Swaps in an antibody Fv against a CENP-V/GFA domain-containing protein

Target sequence: MIEVSCHCGNIKITVPATTETVTSCNCSACSKYASLWAYFSPTEVTINAAKDAISSYCWGYKTLEFHHCNNCGCLTHYTPTKIGNQNRMAVNFRLVNPNIIRSLRTRCVDGAADTWVEIKP

Starting antibody: VH: QVQLVQSGAEVKKPGSSVKVSCKASGYDFNTYVISWVRQAPGQGLEYLGYINLYEDVKNYNDKFKGRVTITADKSTSTAYMELSSLRSEDTAVYYCARLAESDGKYPMDVWGQGTMVTVSS VL: DVVMTQSPLSLPVTLGQPASISCRSSQSVLDFLGANSLYWFQQRPGQSPRRLIYKAFHRDSGVPDRFSGSGSGTDFTLKISRVEAEDVGVYYCMQSFQSPRTFGQGTKLEIK

Computed backbone of the complex, before any changes:
Amino acid sequence: MIEVSCHCGNIKITVPATTETVTSCNCSACSKYASLWAYFSPTEVTINAAKDAISSYCWGYKTLEFHHCNNCGCLTHYTPTKIGNQNRMAVNFRLVNPNIIRSLRTRCVDGAADTWVEIKP
Amino acid sequence: QVQLVQSGAEVKKPGSSVKVSCKASGYDFNTYVISWVRQAPGQGLEYLGYINLYEDVKNYNDKFKGRVTITADKSTSTAYMELSSLRSEDTAVYYCARLAESDGKYPMDVWGQGTMVTVSS
Amino acid sequence: DVVMTQSPLSLPVTLGQPASISCRSSQSVLDFLGANSLYWFQQRPGQSPRRLIYKAFHRDSGVPDRFSGSGSGTDFTLKISRVEAEDVGVYYCMQSFQSPRTFGQGTKLEIK
């Protein structure tokens, strides 16, 4: 199991240690967040946070909500909206121990172009 | 006004090359993607490839086996598509377009007027 | 390549009546952010194409609300609730998740 935590610790996320690849998307939201996405089924993810600890941002295609800590501002995860893919969410592995991230392949994708072509880093 | 203006019609012989220009105005050329699409007379649309000016990324439809080259000149806000080793079946209207928009500033597509390329012996 | 199959290819419609166009992809077009990378274009006679719908169901700016998109995964539909004379043209779906981008064959909408 891997624990992902915001800086202040108010949001703690536990996921299976199954991730081999993280995704860096160049779209305007993902690039400004500097996020690295690891994908999971919502049933695999445990989120431990008080209800009021999380704020959300829904933009663009409105298929997902980005979630961040109200206190320290860390972007922790996103979840699907009603019109999004209900079988998938993402956790921001930028918040994971850097030693773990270095062992993972980073896939850079052209989401800004909506082509999803892999870009050489 | 946001617009893409293409170069004029061309008549070419088999085996030669054509280079179609696409000049952008009314937006920040460097933050967007230019795609190239063609349409043979009486036929549907066919994708050629794109250039992402934000990331300096290109990708081509492998159907053309390296005959397509897409470039841009950022100082003149102009994209180019060159098709080499022309065949009669390359006779088509060639369009440039801004199709993908990830940042929300430009919520609609923009198409050039099309450039007729006729390949005949 | 992902094959996009449109149905019907010819669609004569009486003014004011609804129209429906189907688009089926040979593979899922669901992208990494959970959106269907599926677009609908209109090409009026003698004109460049114009995007109507992006990401399966979002209307582009300036597109009348009589146009709507729906579907998920591999099966998508464009609907026109009340066809107007200006709607004459050819309609194309396009997928953008798998390289290369591919279009459907087109559906020619005509007023009978």

The site on the CENP-V/GFA domain-containing protein included its D110–I119 loop and the surfaces around Y39, Y61 and Y78. Heavy-chain CDR-H2 lay against the loop, while light-chain CDR-L1 reached from target W116 toward T63 and R88. All structures and effects on binding were computed predictions, not measurements. Numbering was sequential along each chain.

Mutant 1. Heavy-chain E55M and A100L were combined with light-chain G34N. The old residues only grazed the target: E55 at N26, A100 at A112 and A113, and G34 around T63 and N85. The mutant was predicted to associate far more readily than the starting antibody and became the reference. Light-chain N34 packed against target Y78 and N85 and hydrogen-bonded with T63 and the N85 backbone. Heavy-chain M55 settled against target N26, while heavy-chain L100 stayed peripheral. Closer contact probably helped, but no swap was isolated.

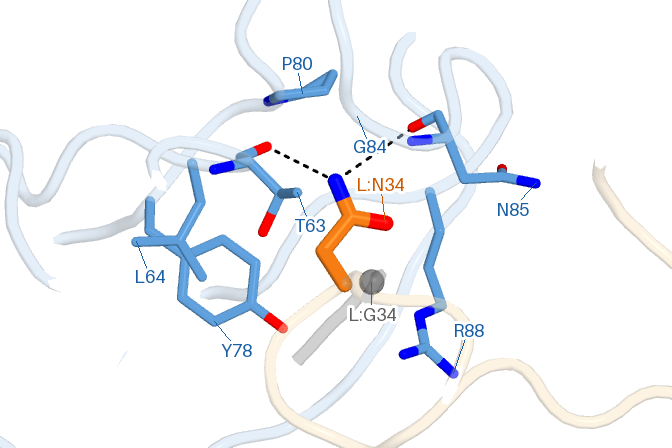
Light-chain G34N near target T63, Y78 and N85, with the old side chain gray, the new orange and target residues blue. The close-ups each come from a single predicted structure, whose polar contacts are dashed; a bond that most other predictions lack is treated as absent in the text.

Mutant 2. Heavy-chain V57I enlarged a residue resting against target I119. Predicted engagement improved, and the swap joined the earlier three in the reference. Isoleucine kept that contact and also reached target D110, suggesting that its extra carbon filled space beside the loop.

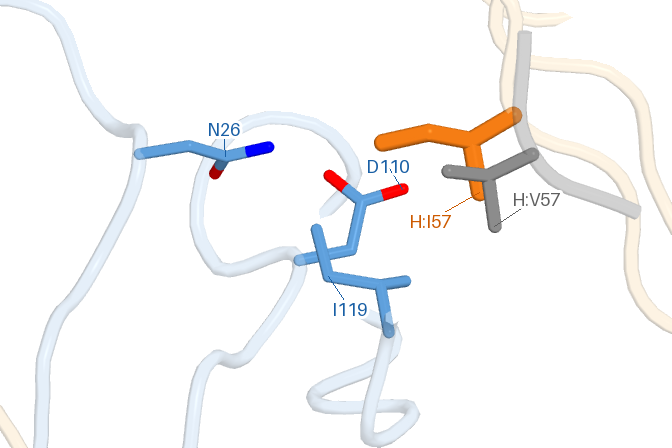
Heavy-chain V57I near target N26, D110 and I119.

Mutant 3. Light-chain L33D replaced a leucine nestled among target C30, L64 and W116. Once it was introduced, the antibody became a far weaker predicted binder than the reference. No reliable bound structure emerged. Burying a carboxylate among these nonpolar side chains was probably costly.

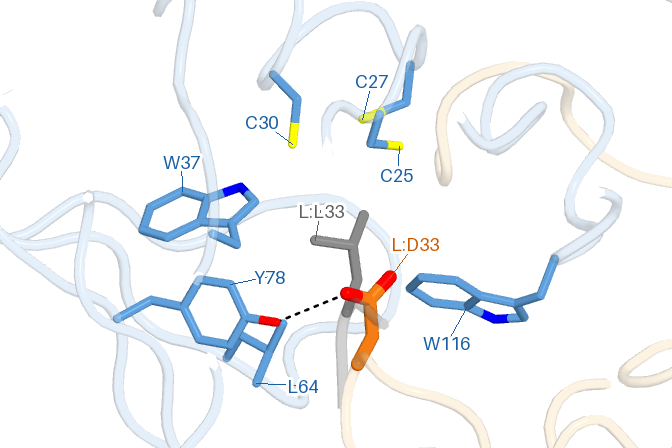
Light-chain L33D near target C30, L64 and W116.

Mutant 4. Heavy-chain E101M altered a contact with target Y61. Light-chain F32N removed a ring touching target T23, Y39, R107, V109 and W116, and light-chain L33F enlarged the neighboring leucine. With these swaps, predicted binding weakened greatly. Light-chain F33 gained target C25, C27 and Y78, but light-chain N32 packed only against target Y39 and W116, and heavy-chain M101 scarcely reached target Y61. The lost packing may have outweighed the gains.

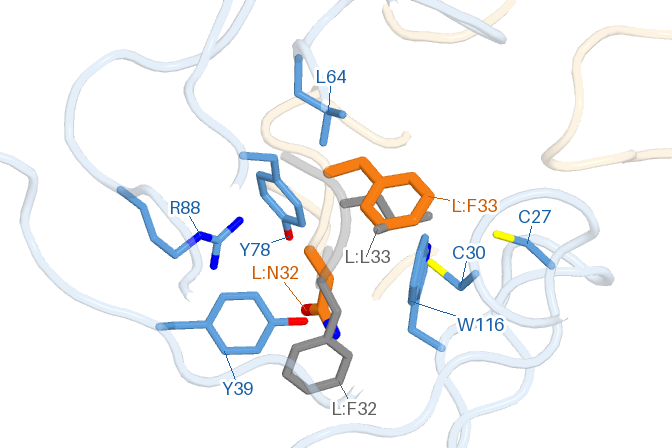
Light-chain L33F and F32N near target C30, Y39, Y78 and W116.

Mutant 5. Heavy-chain V33I and N59L and light-chain F57W changed residues lying against target A113, V117 and I83, respectively. Predicted binding trailed far behind that of the reference. Each new residue kept its partner, so the local contacts did not explain the drop. Contacts with target N26, S28 and L64 were lost elsewhere, possibly reflecting a shifted fit.

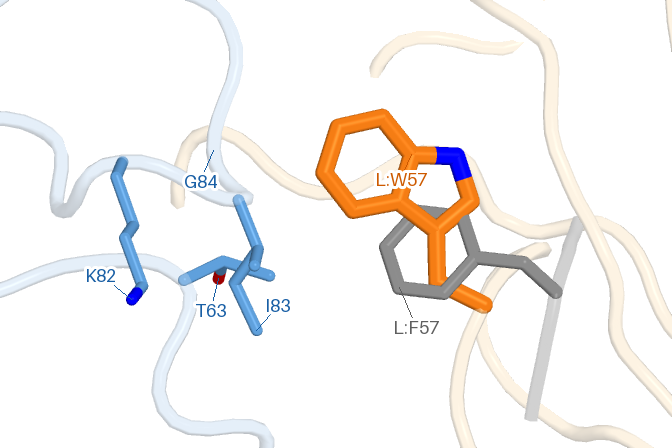
Light-chain F57W near target K82, I83 and G84.

Mutant 6. Light-chain D31E lengthened an aspartate that touched target W116, sat near the like-charged D114 and hydrogen-bonded through its backbone to R88. The predicted call was a large reduction in binding. The complex could not be modelled confidently. Since the charge was unchanged, the extra length may have been hard to accommodate.

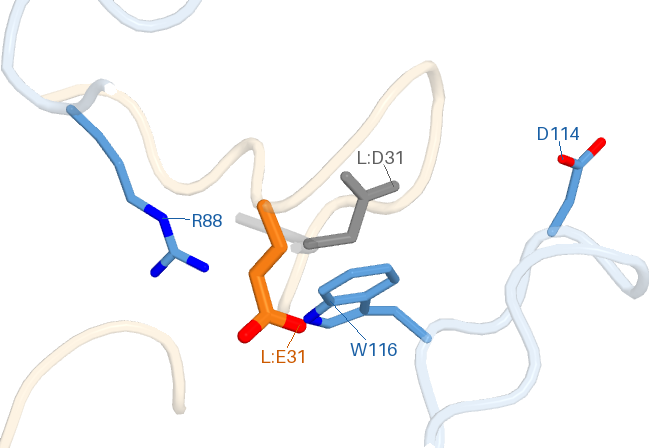
Light-chain D31E near target R88, D114 and W116.

Mutant 7. Heavy-chain Y50K and N52R replaced hydrogen-bond partners of target D110, the tyrosine also covering target A113, T115 and V117. Light-chain F32V removed the ring beside target Y39 and W116. The mutant was expected to associate far less readily than the reference. Heavy-chain R52 formed a salt bridge with target D110, but heavy-chain K50 kept only target T115, and light-chain V32 lost packing with target Y39, R107 and V109. The new charge pair apparently could not replace the aromatic surfaces.

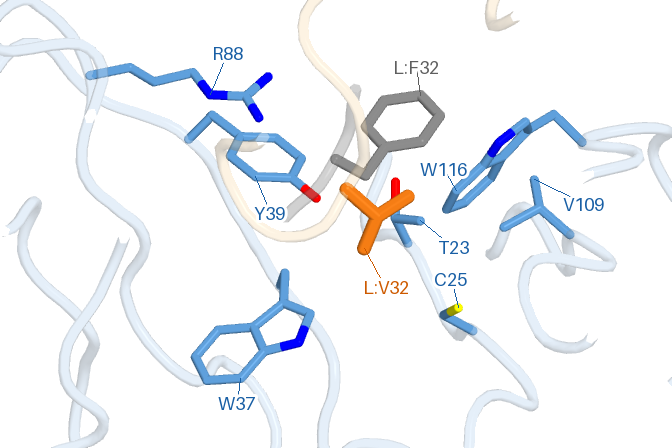
Light-chain F32V near target T23, Y39, V109 and W116.

Mutant 8. Light-chain F97L changed a CDR-L3 residue leaning on target W116. Predicted engagement was sharply reduced relative to the reference. No dependable pose was available, but this lone swap suggested that the tryptophan needed a broad aromatic partner, which leucine could not supply.

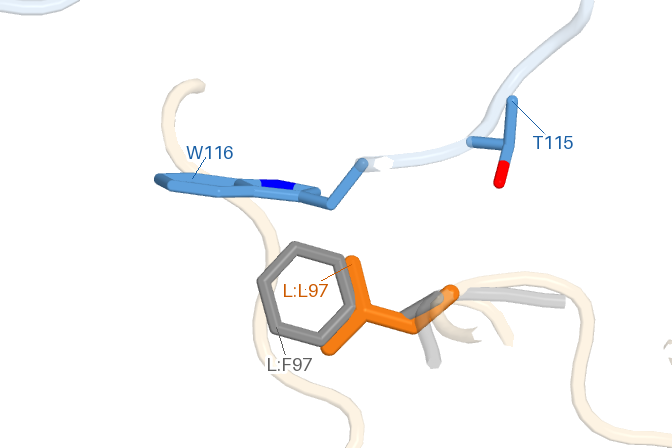
Light-chain F97L near target T115 and W116.

Mutant 9. Heavy-chain Y106H, at a position without lasting target contact, accompanied light-chain F32N and K55M. The phenylalanine had lain among target Y39, V109 and W116, and the lysine had touched target Y61 and formed a salt bridge with D114. Once these swaps were introduced, the antibody became a much weaker predicted binder. Its placement was uncertain. Losing the ring, the salt bridge or both could have been responsible.

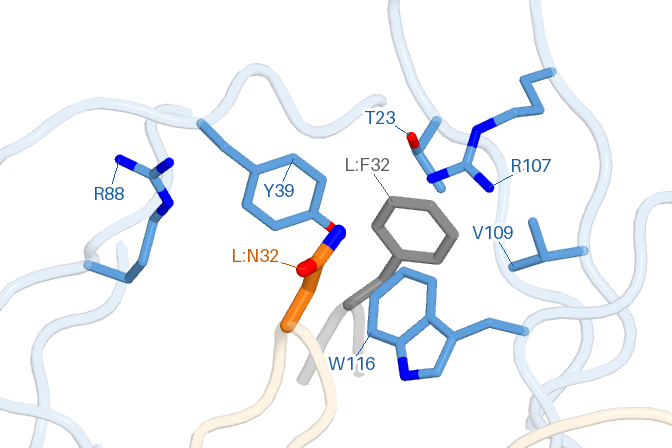
Light-chain F32N near target Y39, R107, V109 and W116.

Mutant 10. Heavy-chain Y106M was combined with light-chain D31G and F97N, which both replaced residues touching target W116. With these swaps, modelled binding weakened greatly. Heavy-chain M106 reached target Y61, and light-chain G31 kept the backbone bond to target R88. Light-chain N97 hydrogen-bonded to target W116, but neither light-chain position still packed against it. Polar bonds seemed a poor substitute for enclosing the tryptophan.

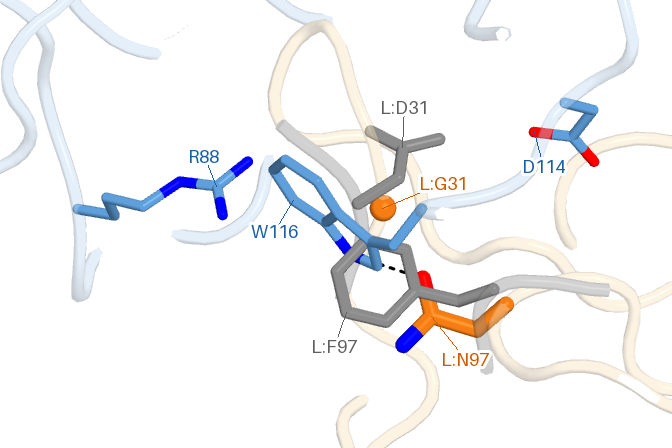
Light-chain D31G and F97N near target R88, D114 and W116.

Mutant 11. Heavy-chain E101K reversed a charge beside target Y61, while light-chain F32P and L33K replaced the hydrophobic pair against target W116. Predicted binding fell far short of the reference. The mutant had no trustworthy bound arrangement. Proline lacks both an aromatic ring and a backbone hydrogen-bond donor, and lysine would bring charge into a nonpolar patch, so either could have contributed.

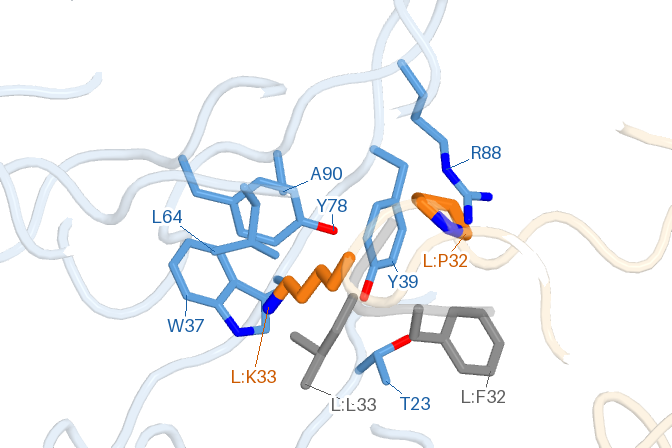
Light-chain F32P and L33K, laid onto the earlier design's pose, near target Y39, L64 and Y78.

Mutant 12. Heavy-chain Y50H changed a hydrogen-bond partner of target D110 and T115. Light-chain Y39N and S96H changed residues bonded to the side chain and backbone of target D114, respectively. The computed call was a large loss of binding. New contacts could not be assigned reliably, though altered side-chain reach plausibly disrupted the bonds along the loop.

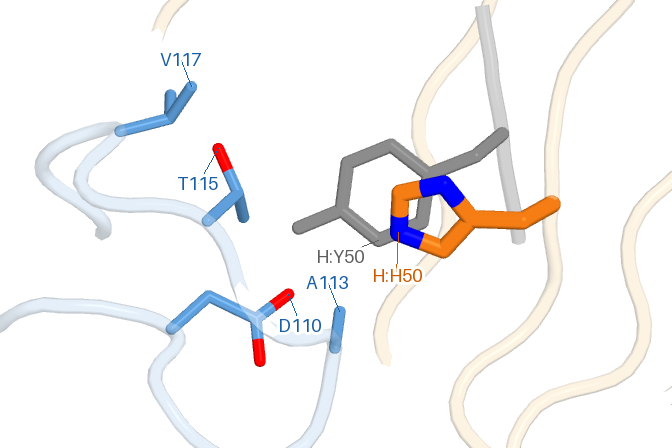
Heavy-chain Y50H near target D110, A113, T115 and V117.

Mutant 13. Heavy-chain N52Y and Y106Q were joined by light-chain L33I. The asparagine had bonded to target D110, the old tyrosine had no steady partner, and the leucine had touched target C30, L64 and W116. The mutant was predicted to associate less readily than the reference. Heavy-chain Y52 traded its bond for packing against target A112 and A113, and heavy-chain Q106 stayed unengaged. Light-chain I33 kept target W116 and gained Y61 but lost C30 and L64. Either trade may have been unfavorable.

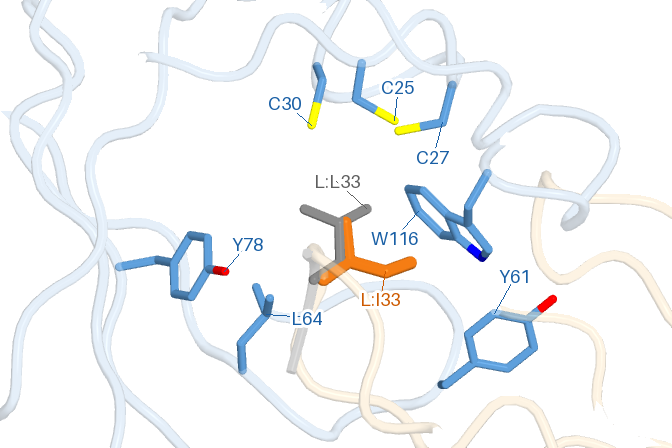
Light-chain L33I near target C30, Y61, L64 and W116.

Mutant 14. Heavy-chain Y106A shortened the unengaged tyrosine, while light-chain F32P and F57L removed rings touching target W116 and I83, respectively. Predicted engagement was greatly reduced, and no convincing pose emerged. Lost aromatic packing at light-chain position 32 was again a plausible cause, although that position was never changed alone.

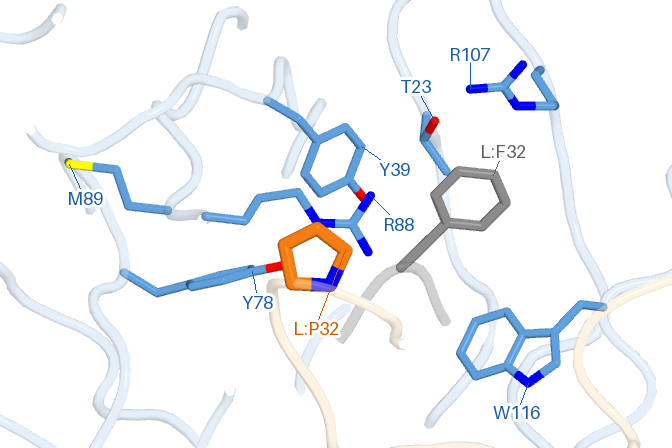
Light-chain F32P, laid onto the earlier design's pose, near target Y39, Y78 and W116.

Mutant 15. Heavy-chain V33L altered a contact with target A113, heavy-chain Y106M replaced the unengaged tyrosine, and light-chain A35K enlarged a residue that skimmed target Y61 and T63. Once these were introduced, the antibody became a far weaker predicted binder. Without a reliable structure the cause was unclear, though the lysine may have crowded CDR-L1.

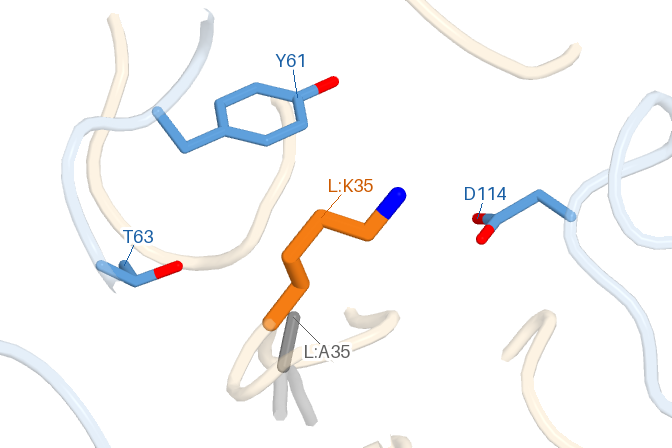
Light-chain A35K near target Y61, T63 and D114.

Mutant 16. Heavy-chain N52D and light-chain S37D replaced hydrogen-bond partners of target D110 and D114, respectively, and light-chain Y54W enlarged a framework contact with target Y61. With these swaps, predicted binding weakened greatly. The tryptophan kept that contact, but each new aspartate lost its original bond and faced a like charge. Repulsion was a likely cause, despite a new bond from light-chain D37 to target W116.

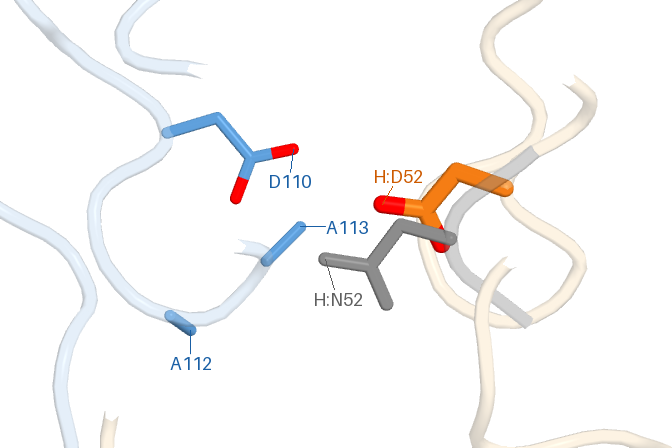
Heavy-chain N52D near target D110, A112 and A113.

The best design was mutant 2, carrying heavy-chain E55M, V57I and A100L and light-chain G34N. Its predicted binding far surpassed that of the starting antibody, and its interface was modelled with moderate confidence.

Final sequence: VH: QVQLVQSGAEVKKPGSSVKVSCKASGYDFNTYVISWVRQAPGQGLEYLGYINLYMDIKNYNDKFKGRVTITADKSTSTAYMELSSLRSEDTAVYYCARLLESDGKYPMDVWGQGTMVTVSS VL: DVVMTQSPLSLPVTLGQPASISCRSSQSVLDFLNANSLYWFQQRPGQSPRRLIYKAFHRDSGVPDRFSGSGSGTDFTLKISRVEAEDVGVYYCMQSFQSPRTFGQGTKLEIK

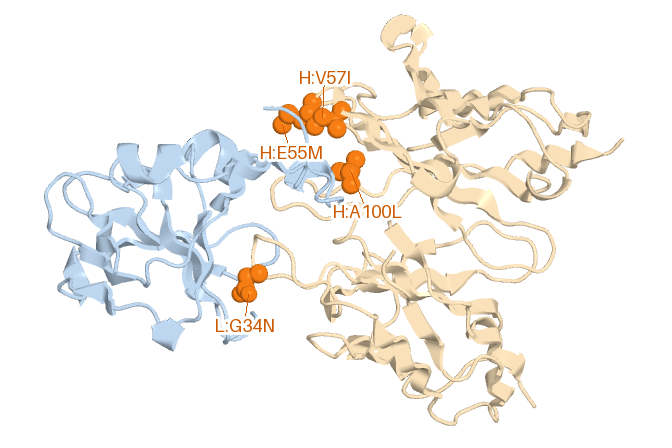
The final complex, with the target pale blue, the antibody pale orange and side chains differing from the start as orange spheres.

The predictions favored hydrophobic enclosure of target W116, with aromatic rings at light-chain positions 32 and 97, leucine at 33 and the short aspartate retained at 31. The acidic loop was best matched by hydrogen-bond donors: heavy-chain Y50 and N52 for target D110, and light-chain S37, Y39 and S96, plus the positive K55, for target D114. Gains came at lightly engaged positions, from isoleucine at heavy-chain 57 and, as a group, light-chain N34 with heavy-chain M55 and L100. The predictions disfavored charge at light-chain 33, new acids facing target D110 or D114, and combinations that exchanged aromatic packing for polar contacts.